# Minibinder design against a putative pre-16S rRNA nuclease

The target was a putative pre-16S rRNA nuclease from unclassified Candidatus Omnitrophota.

Target sequence: MRRLGLDIGKVRIGVSISDEEGIIAFPLETLKHVSKDKDISAIRKIVEDRNVGEVIIGLPLDMKGTPGVEARHILDFTEELKKNISQDVKVWDERLSTLQIERDLINHDISRSNRRKNIDKLAAQLILQSYLDSVGRTSDDI

Starting binder sequence: MTAEEYRRLREEIKQQQTNAPIRYMAAEGSEDPEKAKRKEEREMRRLNKKLMKVLRLEARAEREEERRRRQ

The predicted pose of the binder on its target:
Amino acid sequence: MRRLGLDIGKVRIGVSISDEEGIIAFPLETLKHVSKDKDISAIRKIVEDRNVGEVIIGLPLDMKGTPGVEARHILDFTEELKKNISQDVKVWDERLSTLQIERDLINHDISRSNRRKNIDKLAAQLILQSYLDSVGRTSDDI
Amino acid sequence: MTAEEYRRLREEIKQQQTNAPIRYMAAEGSEDPEKAKRKEEREMRRLNKKLMKVLRLEARAEREEERRRRQ
């Protein structure tokens, strides 16, 4: 099934999407945060237009694996999204740092301006790919 | 190979997996964006197949090492 990945930030939401088989994640787009209702409406439109079967939301934990203020905000958003779409919505534990993604962009000579534009959807791609790799591993064992 | 050796190989493959999506995004600015995107998609699929193989071998090595510790 096709899956959507979300990196929900304060200013922007990074969006990634898988292939139809749910094997490879691609960066898709970056949404500007406007309001919870408008953000959910934009996500719902993507889910419907792209025939998405499942949504994966990154959940940032602190260094001790404990949810902080930002994680609670994401959990609240997740519950509201579940009320507004029929597809499954899951959180996925992410501990990847924006610094690691930015370091990788520098290694590819991406400009500072383009790095900011691309970080959010790359973070969403990493979240989604990590989830897809986990699911693919267990499916092969069974 | 040991489970630790497979873990290192997995980490190398994951680093390469990070690079291809960056090039996929950058392909929109290339001379032939559709061709460049298809090239990077093929690389991402190749790396994924390699990763899945290494993950299976790592899991098998972990089970064998655990079994030996129980004896």

All structures and outcomes described here were computed, and none has been tested by experiment.

## Contacts along the two binder helices

The binder bearing Arg45Glu+Leu55Glu+Arg56Lys was predicted to engage the target far less tightly than the starting design, which remained the current lead. No reliable bound structure emerged. In binder helix 2, Arg45 and Arg56 had formed salt bridges with target Asp19 and Asp140, and Leu55 had rested against target Arg137. Glutamate may have been repelled by target Asp19, although the three substitutions could not be judged separately.

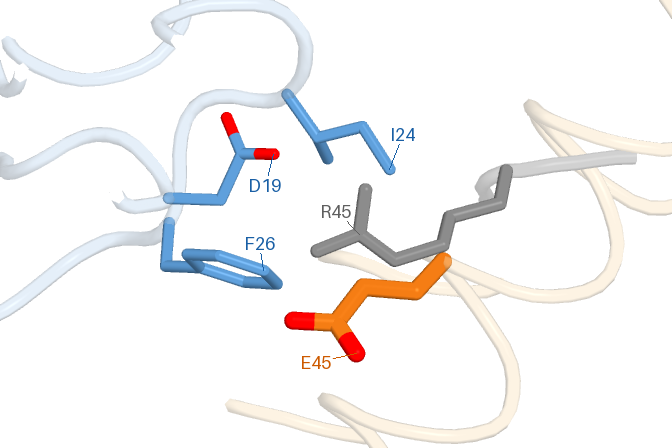
Arg45Glu with target Asp19, Ile24 and Phe26; close-ups show the old side chain in gray, the new one in orange and target residues in blue. Here and below, any dashes link polar atoms that lie close in one sampled model; the text follows the consensus of the predictions, so the two can differ.

Asn19Asp+Ile22Tyr was predicted to make a much looser binder, and its placement was uncertain. In binder helix 1, Asn19 had lacked a consistent contact, whereas Ile22 had nestled against target Asp104, His108 and Leu122. A tyrosine ring may have fitted that site poorly.

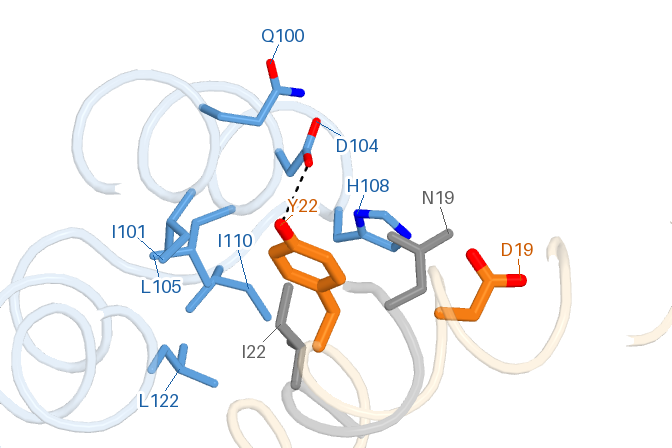
Ile22Tyr and Asn19Asp with target residues including Asp104, His108 and Leu122.

With Tyr24Val, the binder was expected to bind far less tightly, and no dependable complex was obtained. Binder Tyr24, in helix 1, had lain against target Phe26 and Pro27. This lone substitution suggested that short, branched valine could not replace the reach and flat face of an aromatic ring.

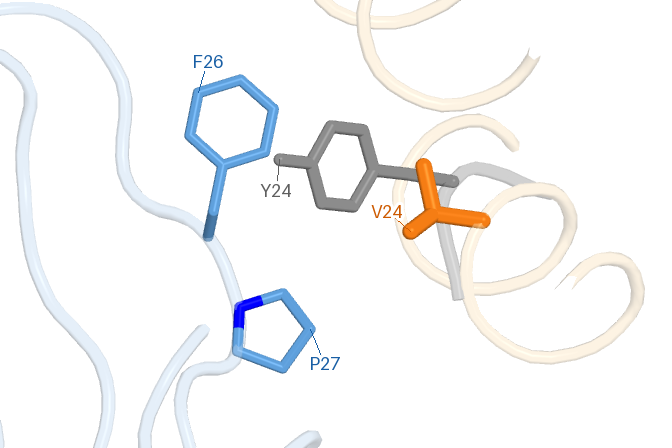
Tyr24Val with target Phe26 and Pro27.

When Thr18Trp+Arg23Lys was introduced, the current lead remained by far the better predicted binder. Binder Thr18 had only grazed target Asp104 and Leu126, and binder Arg23 had brushed target His108. Tryptophan might have crowded the interface, but the variant could not be placed reliably, and these slight contacts did not explain the loss.

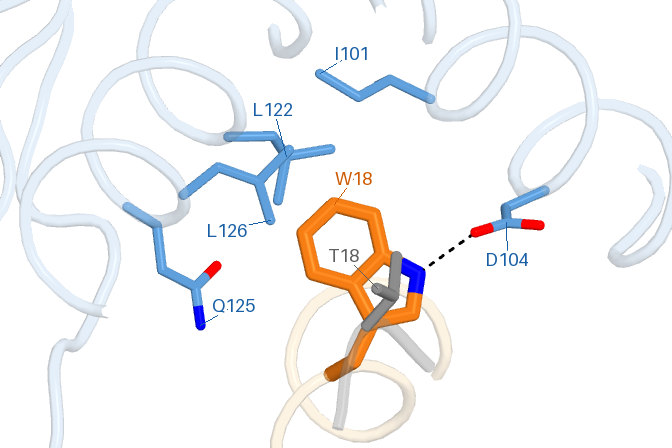
Thr18Trp with target Ile101, Asp104, Leu122, Gln125 and Leu126.

Grafting Ile22Val+Glu41Asp+Asn48His onto the current lead greatly loosened its modelled grip and left the binding arrangement unresolved. Binder Ile22 and Glu41, the latter previously against target Phe26, were both shortened. Binder Asn48, which had touched target Ile24 and hydrogen-bonded to target Asp133, gave way to a bulkier ring. Any of these could have spoiled the fit.

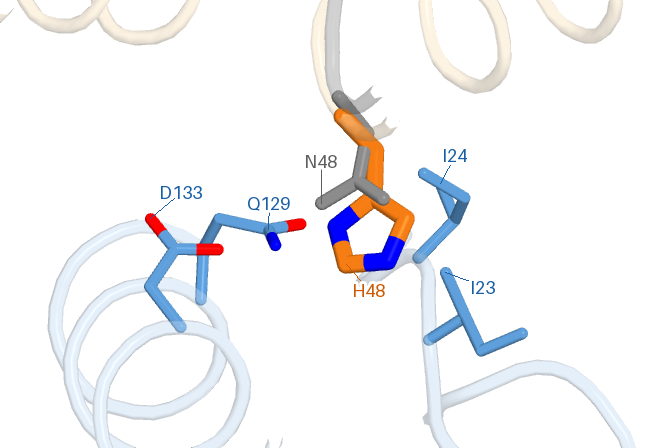
Asn48His with target Ile23, Ile24, Gln129 and Asp133, the variant laid onto the earlier design's pose.

The predicted effect of Ile22Phe+Arg56Ser was much weaker binding, again without a credible complex. Serine could not reproduce the salt bridge from binder Arg56 to target Asp140. Tyrosine, valine and phenylalanine at binder position 22 had now all accompanied large losses, hinting that the site preferred isoleucine's shape, though none was tested alone.

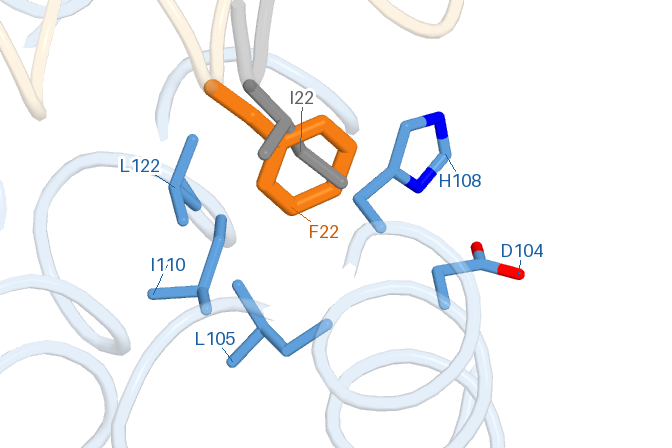
Ile22Phe with target Asp104, Leu105, His108, Ile110 and Leu122.

## The surface around target Asp19 and Ile24

The binder bearing Met25Leu+Arg45Tyr was predicted to engage the target more tightly, and it became the current lead. In helix 1, binder Leu25 kept methionine's contacts with target Pro27, Asn118 and Leu122, but not Lys121. Binder Tyr45 replaced the salt bridge to target Asp19 with a hydrogen bond and lay against target Asp19, Ile23 and Ile24, while binder Arg56 lost its bridge to target Asp140. A ring with a polar tip plausibly suited this mixed surface, but either substitution could have supplied the gain.

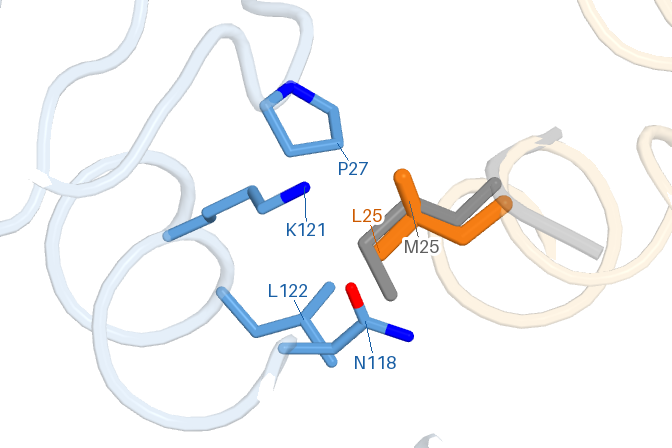
Met25Leu with target Pro27, Asn118, Lys121 and Leu122.

Tyr45Ile+Arg60Tyr was expected to make the binder much looser than the current lead. Binder Ile45 only skimmed target Ile24, giving up the hydrogen bond and broad packing of tyrosine, and binder Ile22 lost a contact with target Leu105. Neither residue at binder position 60 held a lasting contact, so position 45 was the likelier cause.

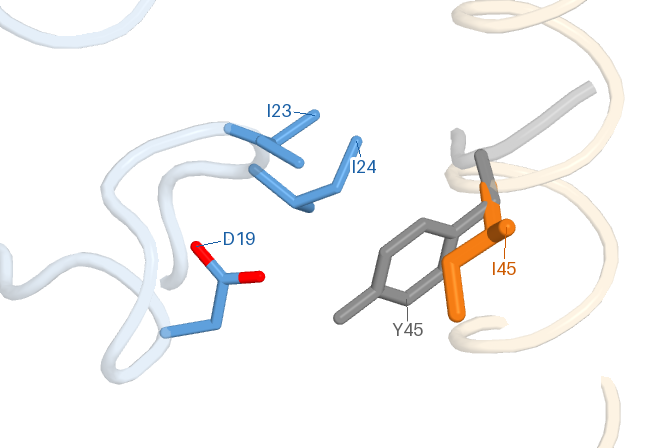
Tyr45Ile with target Asp19, Ile23 and Ile24.

With Tyr45Met+Arg56Tyr, the binder was predicted to bind less tightly. Binder Met45 still covered target Ile23 and Ile24 but lost target Asp19, and binder Tyr56 did not retain arginine's contact with target Ile142. Methionine seemed to supply only the nonpolar part of Tyr45's role.

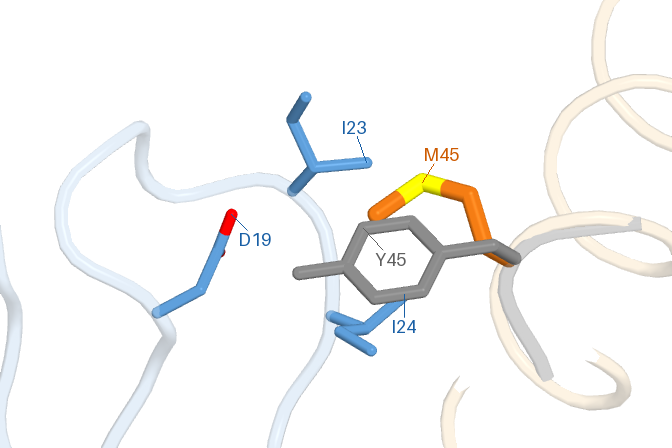
Tyr45Met with target Asp19, Ile23 and Ile24.

Once Gln17Arg+Glu41Lys+Leu55Phe was introduced, the current lead was outperformed in the predictions, and this variant took its place. In helix 1, binder Gln17 had scarcely reached target Asp133; the longer, positive Arg17 formed a salt bridge with it and leaned on target Gln129. Binder Lys41 and Phe55 preserved contacts with target Phe26 and Arg137, respectively, while binder Asn48 lost its hydrogen bond to target Asp133. The new bridge was a plausible contributor, though it was not isolated.

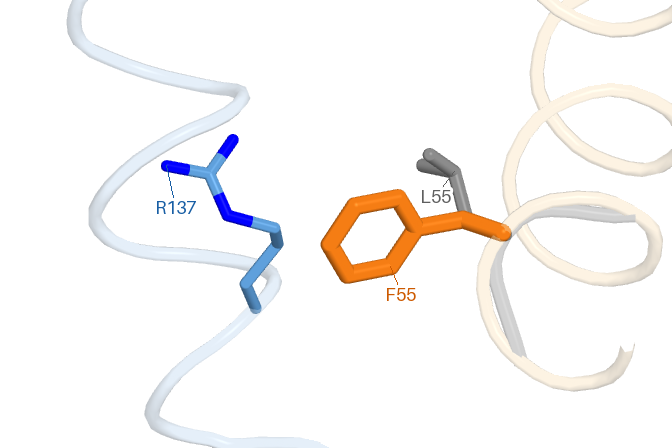
Leu55Phe with target Arg137, the old binder laid onto the new pose.

## The patch around target Phe26 and Pro27

Grafting Leu25Gln onto the current lead sharply loosened its predicted grip. Binder Gln25 kept target Asn118 but lost Pro27 and Leu122. New contacts from binder Lys14 to target Thr98, and from binder Ile22 to target Ile106 and Asp109, did not compensate. A polar amide was probably ill suited to a site that had accepted both methionine and leucine.

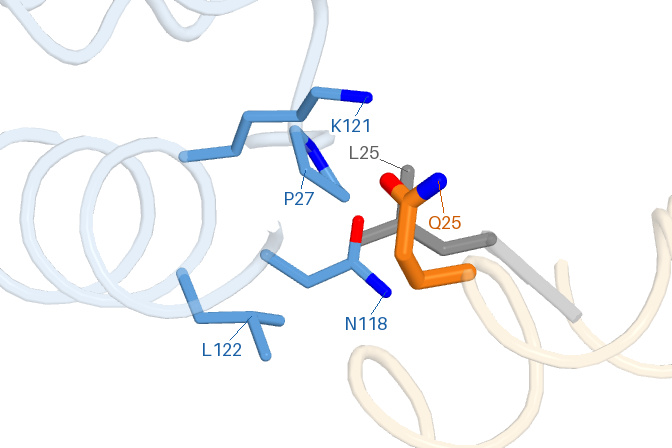
Leu25Gln with target Pro27, Asn118, Lys121 and Leu122.

The computed effect of Pro21Met was much stronger binding, and the variant became the current lead. In helix 1, binder Met21 kept proline's contacts with target Pro27 and Gln125 and added Phe26, suggesting that its flexible, nonpolar chain filled the space better. Elsewhere, binder Gln15 gained a hydrogen bond to target Asp104, and binder Asn48 reached target Ile23. The gain came despite binder Ile22 leaving target Leu122, binder Tyr24 leaving target Pro27, and binder Arg10 approaching the like-charged target Arg137.

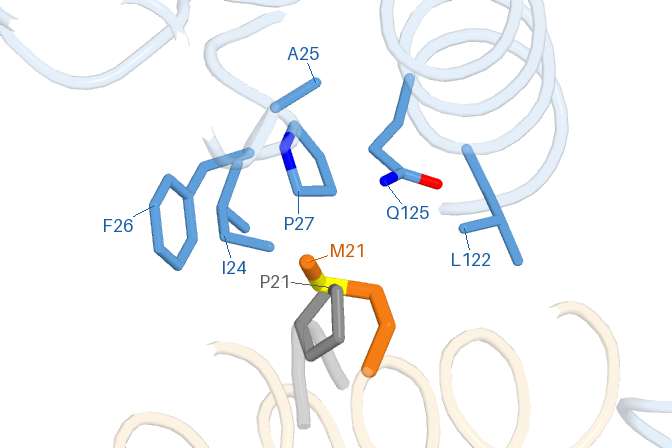
Pro21Met with target Ile24, Ala25, Phe26, Pro27, Leu122 and Gln125.

The binder bearing Arg17Pro was predicted to engage the target far less tightly than the current lead, with no trustworthy bound structure. Proline could not reproduce binder Arg17's contacts with target Gln129 and Asp133. Because glutamine had been tolerated without a salt bridge, distortion of helix 1 probably contributed as well.

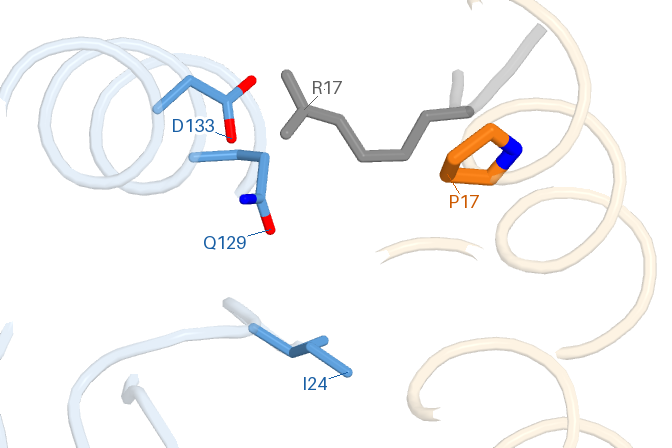
Arg17Pro with target Ile24, Gln129 and Asp133.

Tyr24Lys+Lys41Ile+Tyr45His was predicted to make a far looser binder. Binder Lys24 and Ile41 both still touched target Phe26, but binder His45 retained only target Ile24, losing Asp19 and Ile23. The smaller ring may have fallen short, and the loss of aromatic packing at binder position 24 may also have mattered.

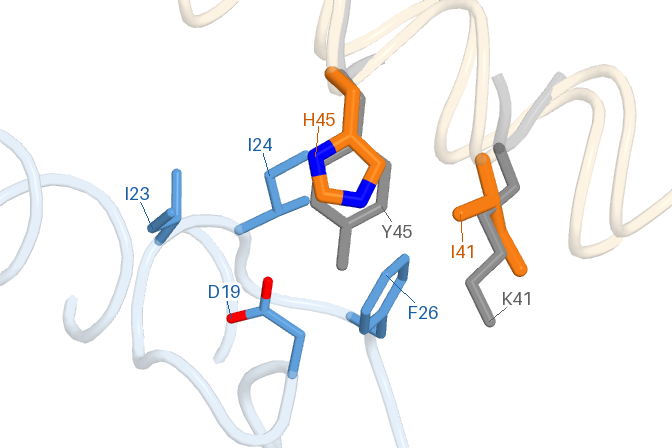
Tyr45His and Lys41Ile with target Asp19, Ile23, Ile24 and Phe26.

## Helix 1 and neighbouring polar residues

With Lys14Ile, the binder was expected to bind about as tightly, so the current lead was kept. Both side chains made only glancing contact with target Asp133, suggesting that the charge at binder position 14 contributed little.

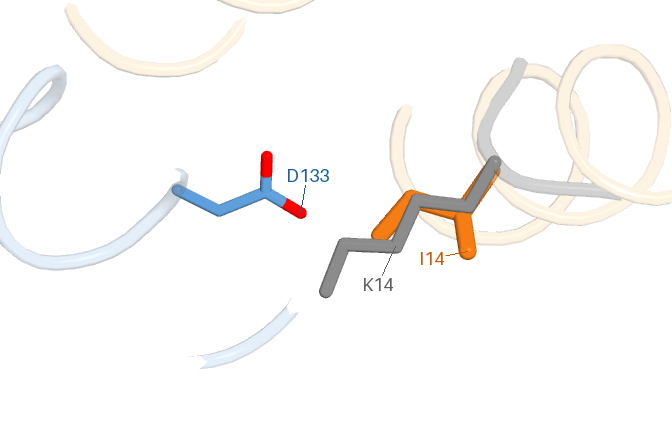
Lys14Ile with target Asp133.

After Asn19Arg+Tyr45Arg, the current lead remained the better predicted binder. Binder Arg19 traded asparagine's contact with target His108 for a salt bridge to target Asp109. Binder Arg45 touched only target Ile24, without recovering its original bridge to target Asp19. Binder Gln15 also lost its hydrogen bond, and binder Ile22 left target Leu105 and His108. The new charge pair apparently did not offset these losses.

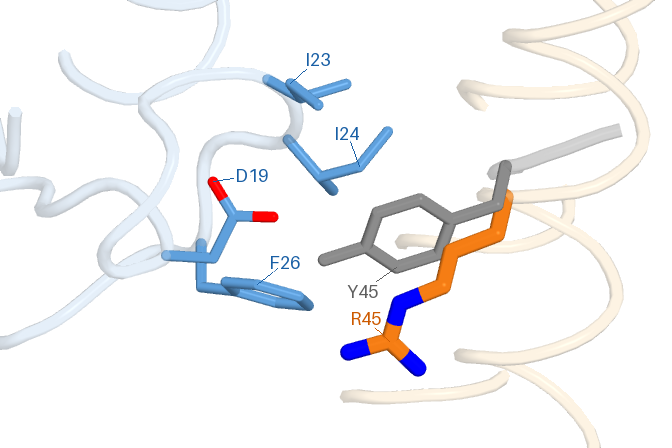
Tyr45Arg with target Asp19, Ile23, Ile24 and Phe26.

Grafting Met21Tyr+Arg56His onto the current lead greatly loosened its modelled grip. Binder Tyr21 kept target Pro27 and Gln125, added Leu122 and hydrogen-bonded to the backbone of target Lys121, but it lost target Phe26. Binder position 56 had no persistent contact before or after. The rigid ring may have fitted less well than methionine, although the contacts alone did not explain so large a loss.

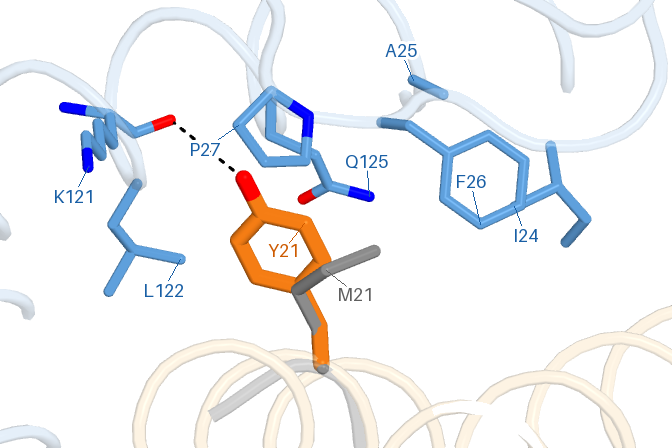
Met21Tyr with target residues including Phe26, Pro27, Lys121, Leu122 and Gln125.

The predicted effect of Asn19Asp+Gly29Gln was neither stronger nor weaker binding, and the current lead stood. Binder Asp19 stayed against target His108 and added a hydrogen bond to it, while binder Gln29 bonded to target Asn114, where glycine had made no regular contact. Such bonds may merely have replaced bonds to water. Tolerance of aspartate here also pointed to Ile22Tyr as the likelier source of the earlier loss.

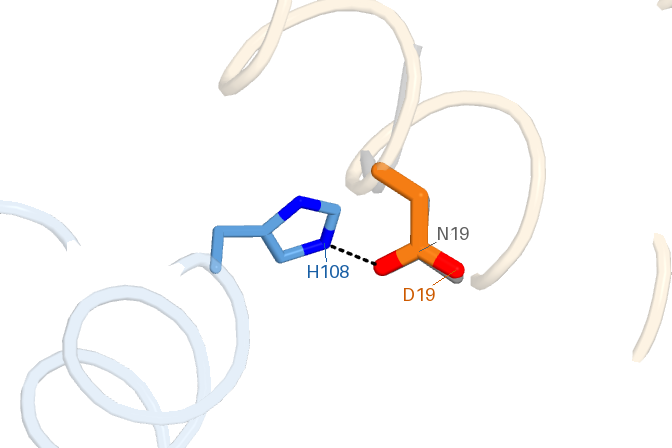
Asn19Asp with target His108.

The binder bearing Gly29Gln+Lys35Arg was predicted to engage the target about as tightly as the current lead, and it was not carried forward. Binder Gln29 now only brushed target Asn114, and neither residue at binder position 35, in helix 2, made a sustained contact. Both positions seemed peripheral.

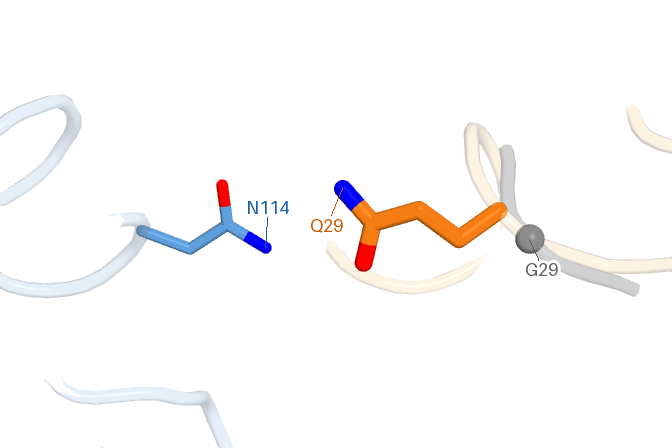
Gly29Gln with target Asn114.

## What the target asks of a binder

The best design overall was the lead established by Pro21Met, carrying Gln17Arg+Pro21Met+Met25Leu+Glu41Lys+Arg45Tyr+Leu55Phe. Its interface was modelled with confidence, and its predicted binding was far stronger than that of the starting design.

Final binder sequence: MTAEEYRRLREEIKQQRTNAMIRYLAAEGSEDPEKAKRKEKREMYRLNKKLMKVFRLEARAEREEERRRRQ

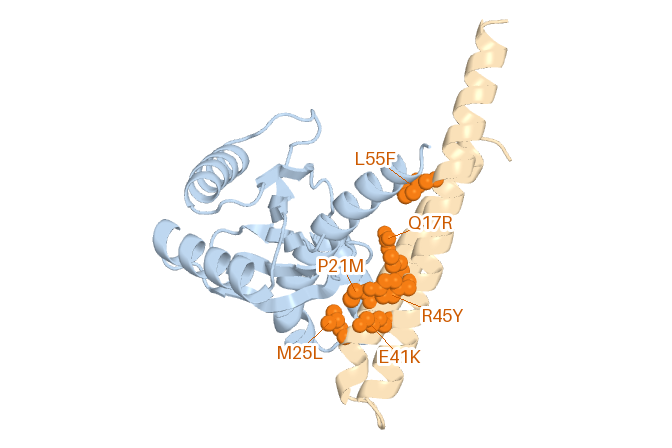
The final complex, with the target in pale blue, the binder in pale orange and side chains that differ from the start as orange spheres.

In binder helix 1, the predictions favored a nonpolar cluster: flexible Met21 against target Phe26, Pro27 and Gln125, Ile22 against target Leu105, His108 and Ile110, aromatic Tyr24 on target Phe26, and Leu25 on target Pro27. Beside it, they favored binder Arg17 paired with target Asp133.

In binder helix 2, they favored Tyr45, which both covered target Ile23 and Ile24 and hydrogen-bonded to target Asp19. Every variant that replaced it fared worse, although each carried other substitutions. Binder Met44 and Asn48 also covered target Ile24, while binder Phe55 and Glu58 met target Arg137 through packing and a salt bridge, respectively.

The predictions argued most directly against proline at binder position 17, valine at 24 and glutamine at 25, and more tentatively against tyrosine at 21 or a replacement for Ile22. Binder positions 14, 29 and 35 tolerated the substitutions tried, and extra polar contacts at the rim brought no evident benefit.